This site posed a problem of mixed chemistry. Across a mostly helical surface, edged by loops and a strand, leucine, valine and phenylalanine side chains lay among charged and polar ones. A binder had to cover the nonpolar groups without leaving their polar neighbors buried and unpaired. The target was a plant O-methyltransferase dimerisation domain-containing protein from Pentapetalae, possibly just one domain of it, and the binder was a nanobody.

Target sequence: MELINEESASELLQAQTHVWNHIFNFINSMTLKCAVQLGIPDVIHKHGKPMTLSELVSSLPIHPSKTQYVHRLMRVLVHSGFFSQQNLDGVHSQDQAYFLTPIHSSPSQG

Starting nanobody: QVQLVESGGGLVQAGGSLRLSCAASGSSGRPALMGWYRQAPGKQRELVAAILGYRIYGYADSVKGRFTLSRDNAKNTVYLQMNSLKPEDTAVYYCNVVTRDDYWGQGTQVTVSS

Predicted starting complex, target first:
Amino acid sequence: MELINEESASELLQAQTHVWNHIFNFINSMTLKCAVQLGIPDVIHKHGKPMTLSELVSSLPIHPSKTQYVHRLMRVLVHSGFFSQQNLDGVHSQDQAYFLTPIHSSPSQG
Amino acid sequence: QVQLVESGGGLVQAGGSLRLSCAASGSSGRPALMGWYRQAPGKQRELVAAILGYRIYGYADSVKGRFTLSRDNAKNTVYLQMNSLKPEDTAVYYCNVVTRDDYWGQGTQVTVSS
């Protein structure tokens, strides 16, 4: 690794961050498009409570063998903040369920 | 089947403003994802901003604070207010609407002169 001054290091970090943010924005937009095409936001909204992966897959027009693809899709959407996960309370609190992330009314985005 | 009508592009001096609009008509459902992509010559098409219901996502870092996406649900129309335009904003801007299918506008040219 070549030594560089403080100003040059800051410029390189900013360039790397810009490239990384662009890649994330592209992946997030494609992921959200797929979710909308599958009807996922509508299905979760109509469910009215946090929805497990199994419930979600059962409610979509897809073959159950595609469960792992839906799981991976939801991981990206949770990471991006469009959906959230929570544990289902009860005796078996290890179950995870998805819900639409609440939004704020201010200019700040959630 | 969805039909898209884009408008508002053109030539503007740096520092100026433009407002793009995209009206969607046809059988698209209310919770459609609507937004704008742009493509400069020799570059990949990139998301500018999109809205699903009430949530906006995808503002590119280069346009944050300058561009504002809004939606008129009654008209099924999305607007992109572009302020403080820079020459690097020069691109073809495409309206995109996603339902069960993915629909694209023909594109509108935005040219920002220095």

All structures were modelled, and every effect on binding was predicted from those models rather than measured. Residues are numbered sequentially along each chain, not by an antibody convention. Each round mutated the running best, initially the starting nanobody, and was compared with it.

## Round 1: position 98

The first mutation put phenylalanine in place of Val98, a CDR3 residue that packed against the target's Lys33, Val36 and Gln37. The result was a large predicted loss, and the starting design stayed. The variant could not be placed reliably on the target. Valine probably occupied a space against the helix too tight for an aromatic ring.

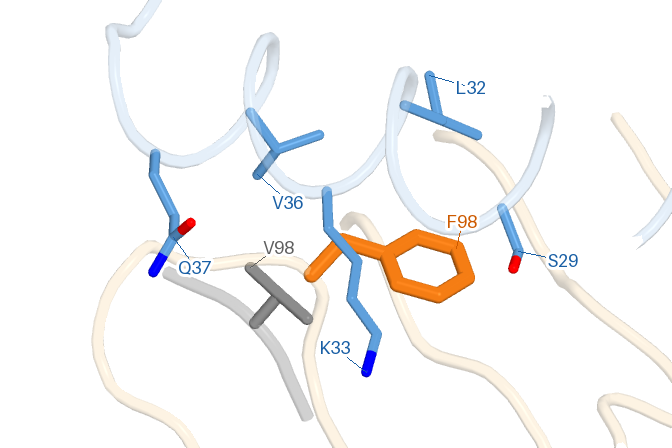
Phenylalanine in place of Val98, laid onto the earlier pose near target Lys33, Val36 and Gln37, with the old side chain gray, the new one orange and target residues blue. Here and below, any dashes link polar atoms that lie close in one sampled model; a bond that most other predictions lack is treated as absent in the text.

## Round 2: positions 31 and 96

Glutamine in place of Pro31 in CDR1 came with serine in place of Asn96 in CDR3. The proline had rested on target Asp42, and the asparagine had hydrogen-bonded to target Lys33. The pair underperformed badly in silico and was dropped. No dependable pose emerged. The shorter serine may have failed to reach the lysine, or CDR1 may have changed shape without its proline.

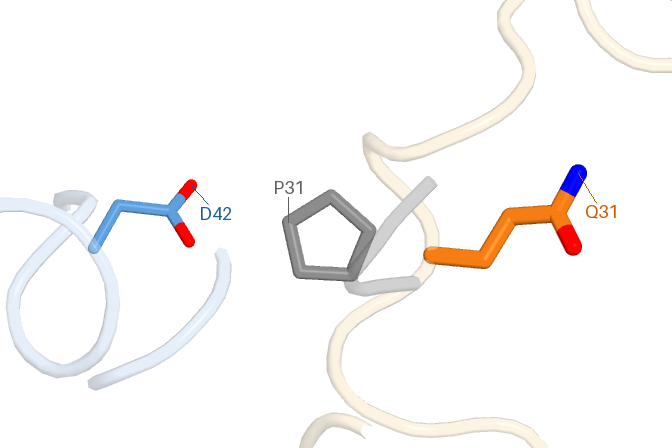
Glutamine in place of Pro31, laid onto the earlier pose beside target Asp42.

## Round 3: position 58

This round tried asparagine in place of Gly58, a CDR2 residue that only grazed target Asn25. The prediction hardly moved, so glycine stayed. Asparagine found no consistent partner, and the binder's Leu52 lost touch with target Val36. Position 58 seemed too peripheral for a small polar side chain to help.

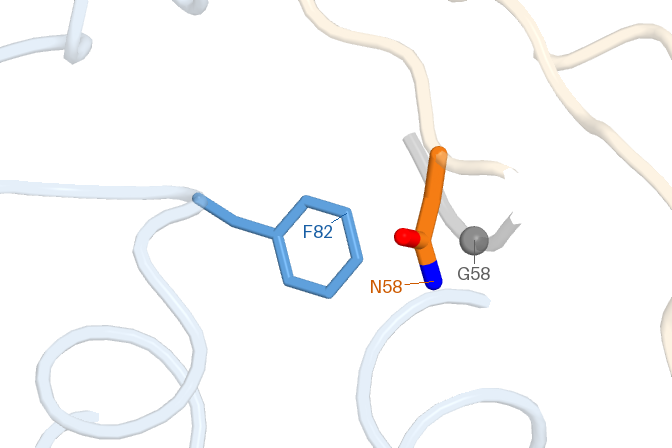
Asparagine in place of Gly58 near target Phe82, with the old binder laid onto the new pose.

## Round 4: positions 31 and 102

Phenylalanine in place of Pro31 was combined with glutamate in place of Asp102 in CDR3. Proline had touched only target Asp42, while aspartate had formed a salt bridge with target Lys33. Together they gave a predicted gain and became the running best.

Phe31 spread across the target's Pro41, Asp42, His45 and Leu100, and Glu102 kept the salt bridge while also packing against the lysine. Elsewhere, binder Arg30 met target His45, binder Tyr57 met target Asn28, and binder Arg55 hydrogen-bonded to the target backbone at Gly81, although binder Leu33 left target Val36. Wider nonpolar coverage and a longer acidic side chain were both plausible benefits, but neither was tested alone.

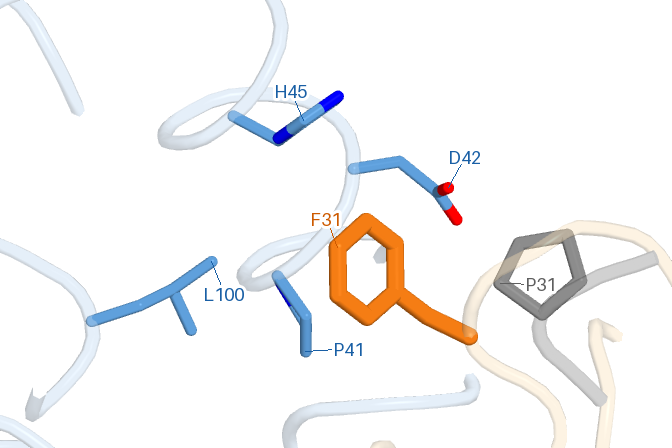
Phenylalanine in place of Pro31, with target Pro41, Asp42, His45 and Leu100.

## Round 5: positions 33 and 98

The mutations were isoleucine in place of Leu33 in CDR1 and glutamine in place of Val98. Leucine had lain against target Leu32 and Lys33, and valine against target Lys33, Val36 and Gln37. A predicted loss left the running best unchanged. Ile33 kept leucine's partners and added Val36, but Gln98 held only Lys33, and the binder's Glu102 stopped packing on that lysine. The thinner packing around position 98 was the likelier cause, though this round could not separate the mutations.

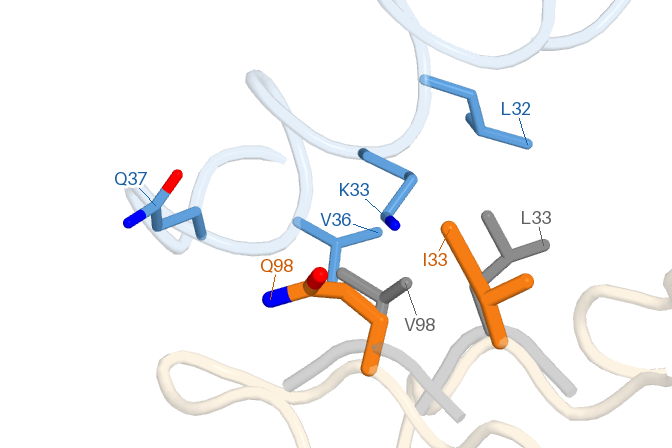
Isoleucine in place of Leu33 and glutamine in place of Val98, with target Leu32, Lys33, Val36 and Gln37.

## Round 6: position 98

Glutamine in place of Val98 was then tested alone, against the same target Lys33, Val36 and Gln37. It underperformed in silico and was set aside. Gln98 reached Lys33 and Val36 but not Gln37, while target Lys33 lost its hydrogen bond from framework Tyr37 and its packing with binder Glu102. Glutamine was therefore enough to cause a loss without Ile33. Together with round 1, this suggested that longer side chains here disturbed the groups gathered around the lysine.

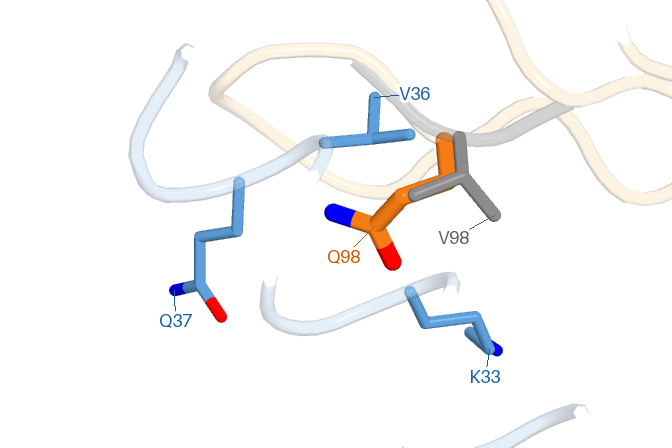
Glutamine in place of Val98, with target Lys33, Val36 and Gln37.

## Round 7: positions 33 and 54

Proline in place of Leu33 accompanied serine in place of Tyr54 in CDR2. The leucine had covered target Leu32 and Lys33, and the tyrosine had leaned on target Ile103. The predicted loss was large, and neither mutation was kept. Modelling gave no trustworthy pose. Proline, with its short reach and restricted backbone, could have distorted the end of CDR1, but serine's share was unknown.

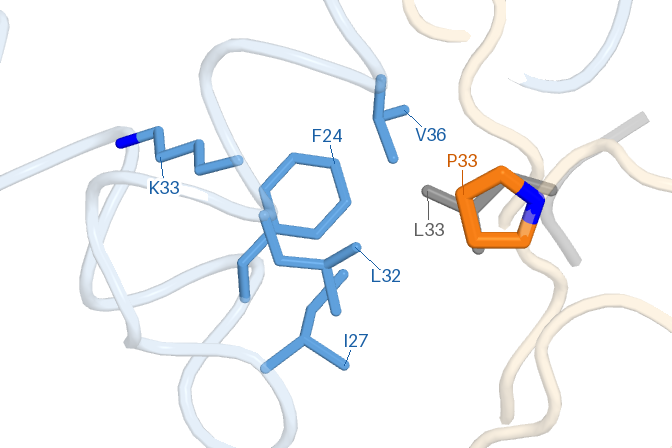
Proline in place of Leu33, with target Phe24, Ile27, Leu32, Lys33 and Val36.

## Round 8: position 54

Asparagine in place of Tyr54 changed the residue lying against target Ile103. The variant performed about level in silico, and tyrosine was retained. Asn54 still touched Ile103. Binder Arg30 gained a hydrogen bond to target His45, while framework Asp61 lost one to target Asn21. The ring appeared dispensable here, which cast more suspicion on proline in round 7.

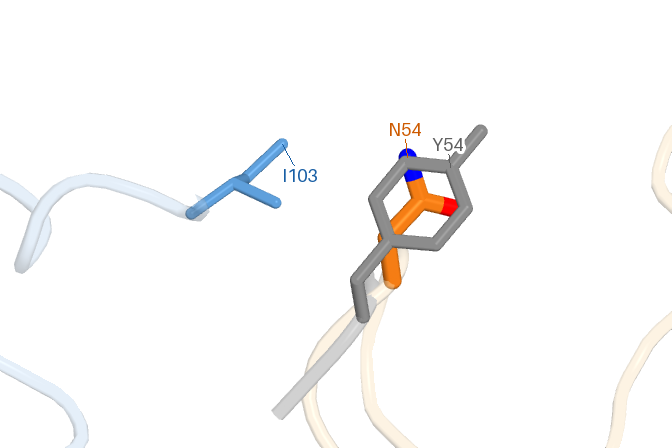
Asparagine in place of Tyr54, beside target Ile103.

## Round 9: position 52

Next came phenylalanine in place of Leu52, a CDR2 residue then packed against target Val36 and Phe82. This variant outperformed the running best in silico and replaced it. The ring kept both partners and extended to target Leu32 and Pro41, probably filling a hydrophobic patch that leucine had only partly covered. Other contacts formed too: binder Arg55 hydrogen-bonded to the target backbone at Ser80, binder Tyr57 packed against target Ser29, and binder Asp61 hydrogen-bonded to target His18.

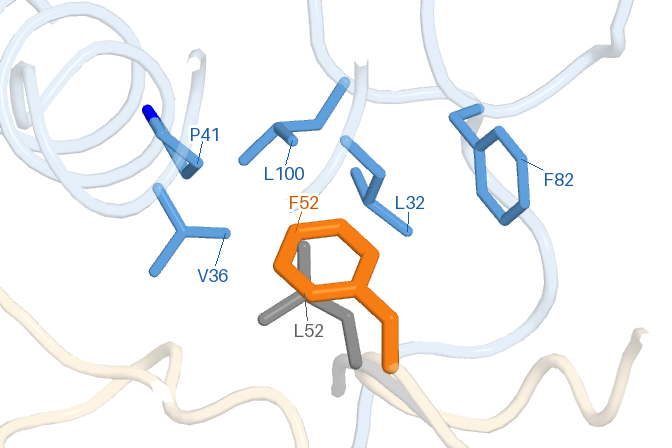
Phenylalanine in place of Leu52, with target Leu32, Val36, Pro41, Phe82 and Leu100.

## Round 10: positions 52 and 55

Valine in place of Phe52 was paired with histidine in place of Arg55, also in CDR2. Phenylalanine had spanned target Leu32, Val36, Pro41 and Phe82, while arginine had bonded to the Ser80 backbone and lain along Gly81 and Phe82. The outcome was a predicted loss, so both earlier residues stayed.

Val52 no longer reached Pro41, and His55 packed against target Phe82 and Thr101, bonding to the latter's backbone. The pose shifted, separating binder Tyr57 from target Ser29 and binder Asp61 from target His18. An underfilled hydrophobic patch would agree with round 9, but histidine may also have contributed.

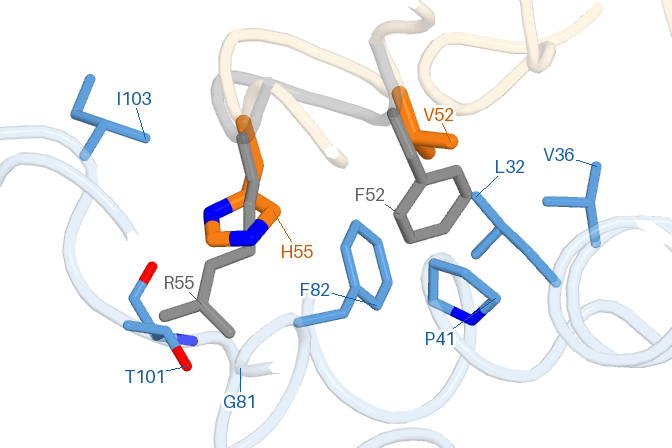
Valine in place of Phe52 and histidine in place of Arg55 near target Leu32, Val36, Pro41, Phe82 and Thr101, with the old binder laid onto the new pose.

## Round 11: position 30

Methionine in place of Arg30 altered a CDR1 residue that both packed against and hydrogen-bonded to target His45. Predicted binding was essentially unchanged, and the mutation was not adopted. Met30 kept the packing without the bond, and binder Phe52 picked up target Leu100. The hydrogen bond may have been worth little because water could supply a similar one.

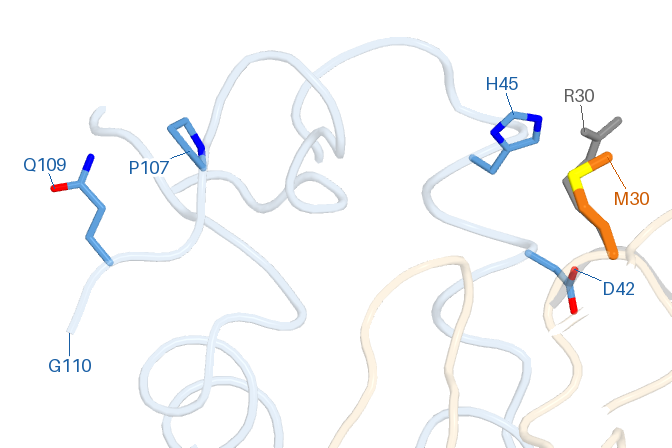
Methionine in place of Arg30, with target Asp42, His45 and Pro107.

## Round 12: positions 33 and 55

This round combined aspartate in place of Leu33 with tyrosine in place of Arg55. Leucine had contacted target Leu32 and Lys33, and arginine the target's Ser80 to Phe82 stretch. The variant underperformed by a wide margin in silico and was discarded. Its pose was too uncertain to interpret. Burying a carboxylate against Leu32 would probably be costly even with a lysine nearby, though a poor fit of tyrosine could not be excluded.

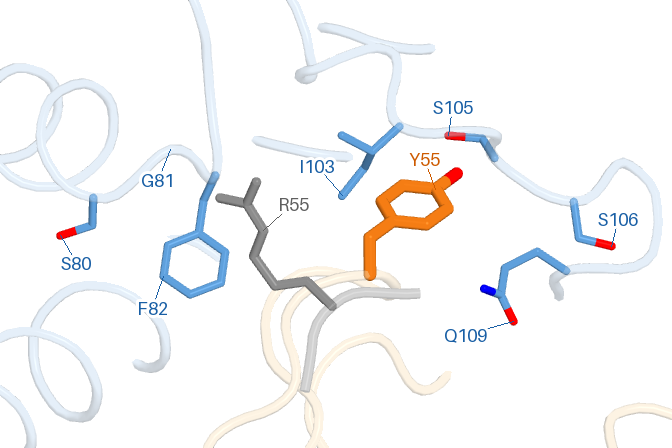
Tyrosine in place of Arg55, laid onto the earlier pose near target Ser80, Gly81, Phe82 and Ile103.

## Round 13: position 57

The mutation was methionine in place of Tyr57, whose ring in CDR2 lay against target Ser29, Leu32 and Phe82. It brought a predicted loss, and tyrosine stayed. Met57 kept Leu32 and Phe82 but traded Ser29 for Asn28. Framework Tyr37 lost its hydrogen bonds to target Ser29 and Lys33, and binder Arg55 came away from target Gly81. The rigid ring may have seated its neighbors in a way that a flexible chain could not.

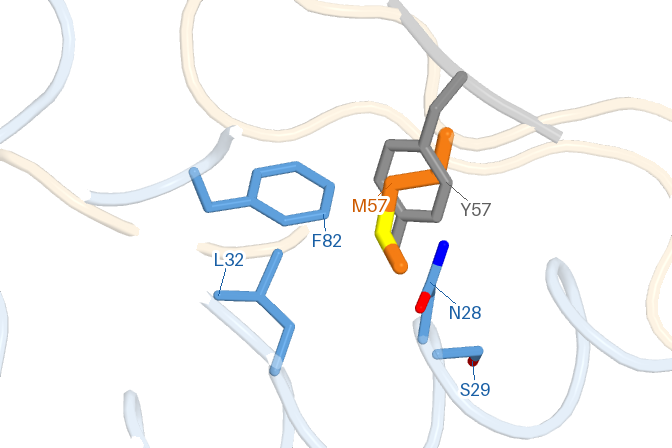
Methionine in place of Tyr57, with target Asn28, Ser29, Leu32 and Phe82.

## Round 14: position 54

Aspartate in place of Tyr54 replaced a ring that by now only brushed target Ile103, Ser105 and Pro107. Neither a gain nor a loss was predicted, and the running best stood. Asp54 packed against Ile103. As with asparagine, the tolerance suggested an exposed position where a polar group could stay hydrated.

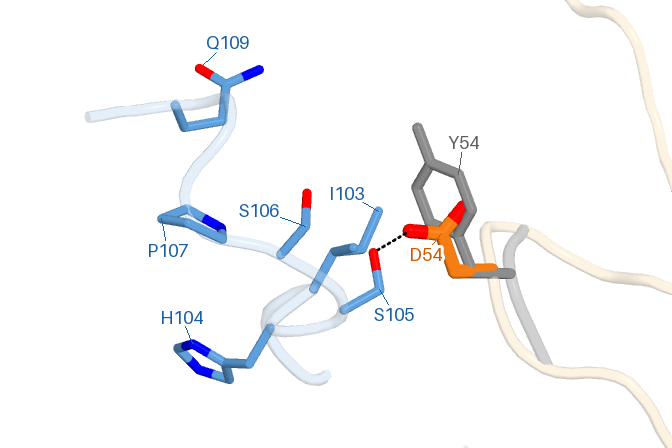
Aspartate in place of Tyr54, with target Ile103, Ser105 and Pro107.

## Round 15: position 100

Histidine in place of Arg100 shortened a CDR3 side chain that rested on target Gln37 and Gly39. The two designs were comparable in silico, so arginine remained. His100 hydrogen-bonded to the Gln37 backbone, while binder Phe52 and Arg55 reached target Leu100 and Pro107, respectively. One modest contact had apparently been exchanged for another.

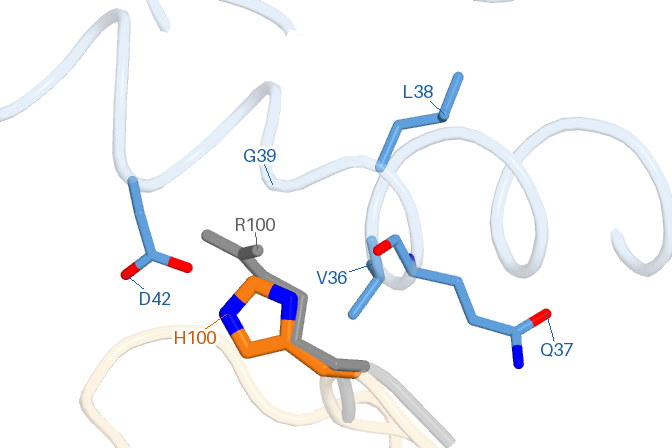
Histidine in place of Arg100, with target Gln37, Leu38 and Gly39.

## Round 16: position 55

Methionine in place of Arg55 was tried where arginine bonded to the target's Ser80 backbone and packed along Gly81 and Phe82. The prediction held steady, and the mutation was not carried forward. Met55 preserved the packing without the hydrogen bond, suggesting that neither that bond nor the positive charge was essential.

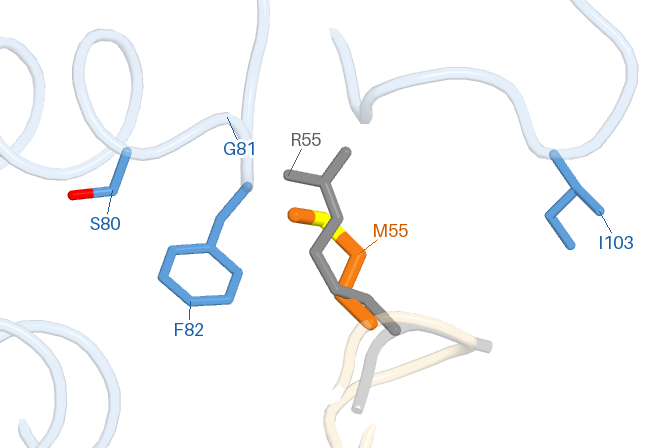
Methionine in place of Arg55, with target Ser80, Gly81, Phe82 and Ile103.

## Round 17: position 31

With methionine in place of Phe31, the change fell on the residue covering target Pro41, Asp42, His45 and Leu100. The variant roughly matched the running best in silico without displacing it. Met31 packed against Pro41, His45 and Leu100 and bonded through its backbone to Asp42, although binder Arg30 stopped packing on His45. A sizeable nonpolar side chain seemed sufficient, aromatic or not.

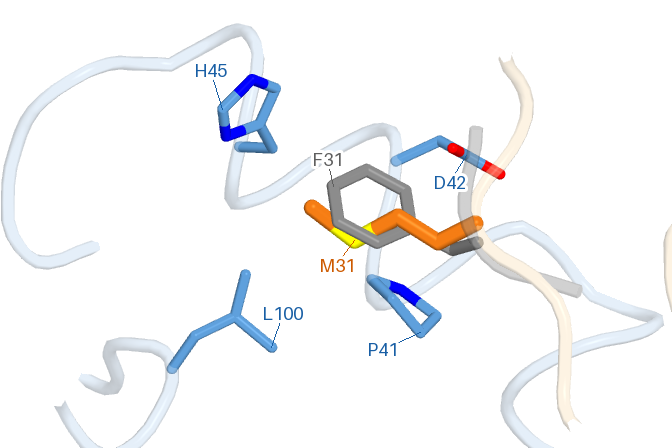
Methionine in place of Phe31, with target Pro41, Asp42, His45 and Leu100.

## Round 18: position 53

Arginine in place of Gly53 added a long side chain at a CDR2 position with no consistent target contact. This produced a predicted gain and became the running best. Arg53 packed against target Leu100 and hydrogen-bonded to the backbone of target Thr101. It probably helped by engaging surface that glycine could not reach, since arginine offers both a hydrocarbon stem and hydrogen-bond donors.

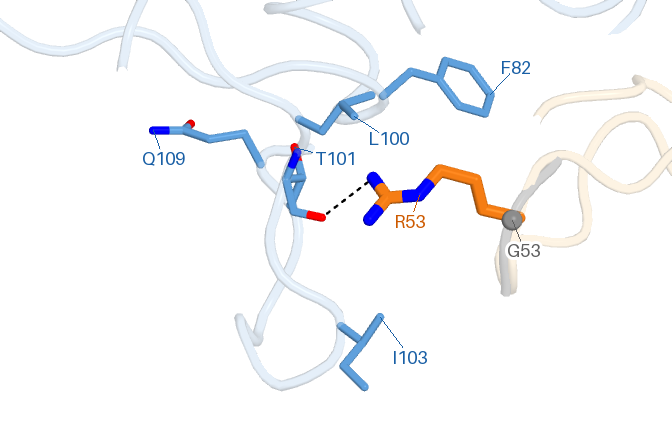
Arginine in place of Gly53, with target Phe82, Leu100, Thr101 and Ile103.

## The resulting design

The best design overall carried Phe31, Phe52, Arg53 and Glu102. It far outperformed the starting nanobody in silico, with a confidently modelled interface.

Final sequence: QVQLVESGGGLVQAGGSLRLSCAASGSSGRFALMGWYRQAPGKQRELVAAIFRYRIYGYADSVKGRFTLSRDNAKNTVYLQMNSLKPEDTAVYYCNVVTRDEYWGQGTQVTVSS

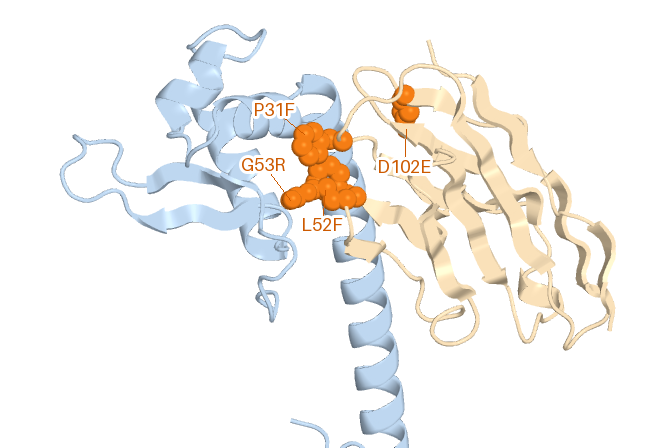
The whole final complex, with the target pale blue, the binder pale orange and the side chains that differ from the start as orange spheres.

The predictions favored broad nonpolar coverage of the target's Leu32, Val36, Pro41 and Phe82, supplied by aromatic rings at binder positions 52 and 57. Phenylalanine or methionine at binder position 31 extended that coverage to target His45 and Leu100, and arginine at position 53 engaged target Leu100 and the Thr101 backbone.

Around target Lys33, they favored keeping a compact valine at binder position 98, with leucine at 33, hydrogen bonds from Tyr37 and Asn96, and an acidic side chain at 102. Binder positions 30, 54, 55, 58 and 100 each tolerated substitution without a predicted gain. The changes to avoid were phenylalanine or glutamine at 98 and methionine at 57. Proline or aspartate at 33, valine at 52 and serine at 96 were also suspect, although each had been tested only alongside another mutation.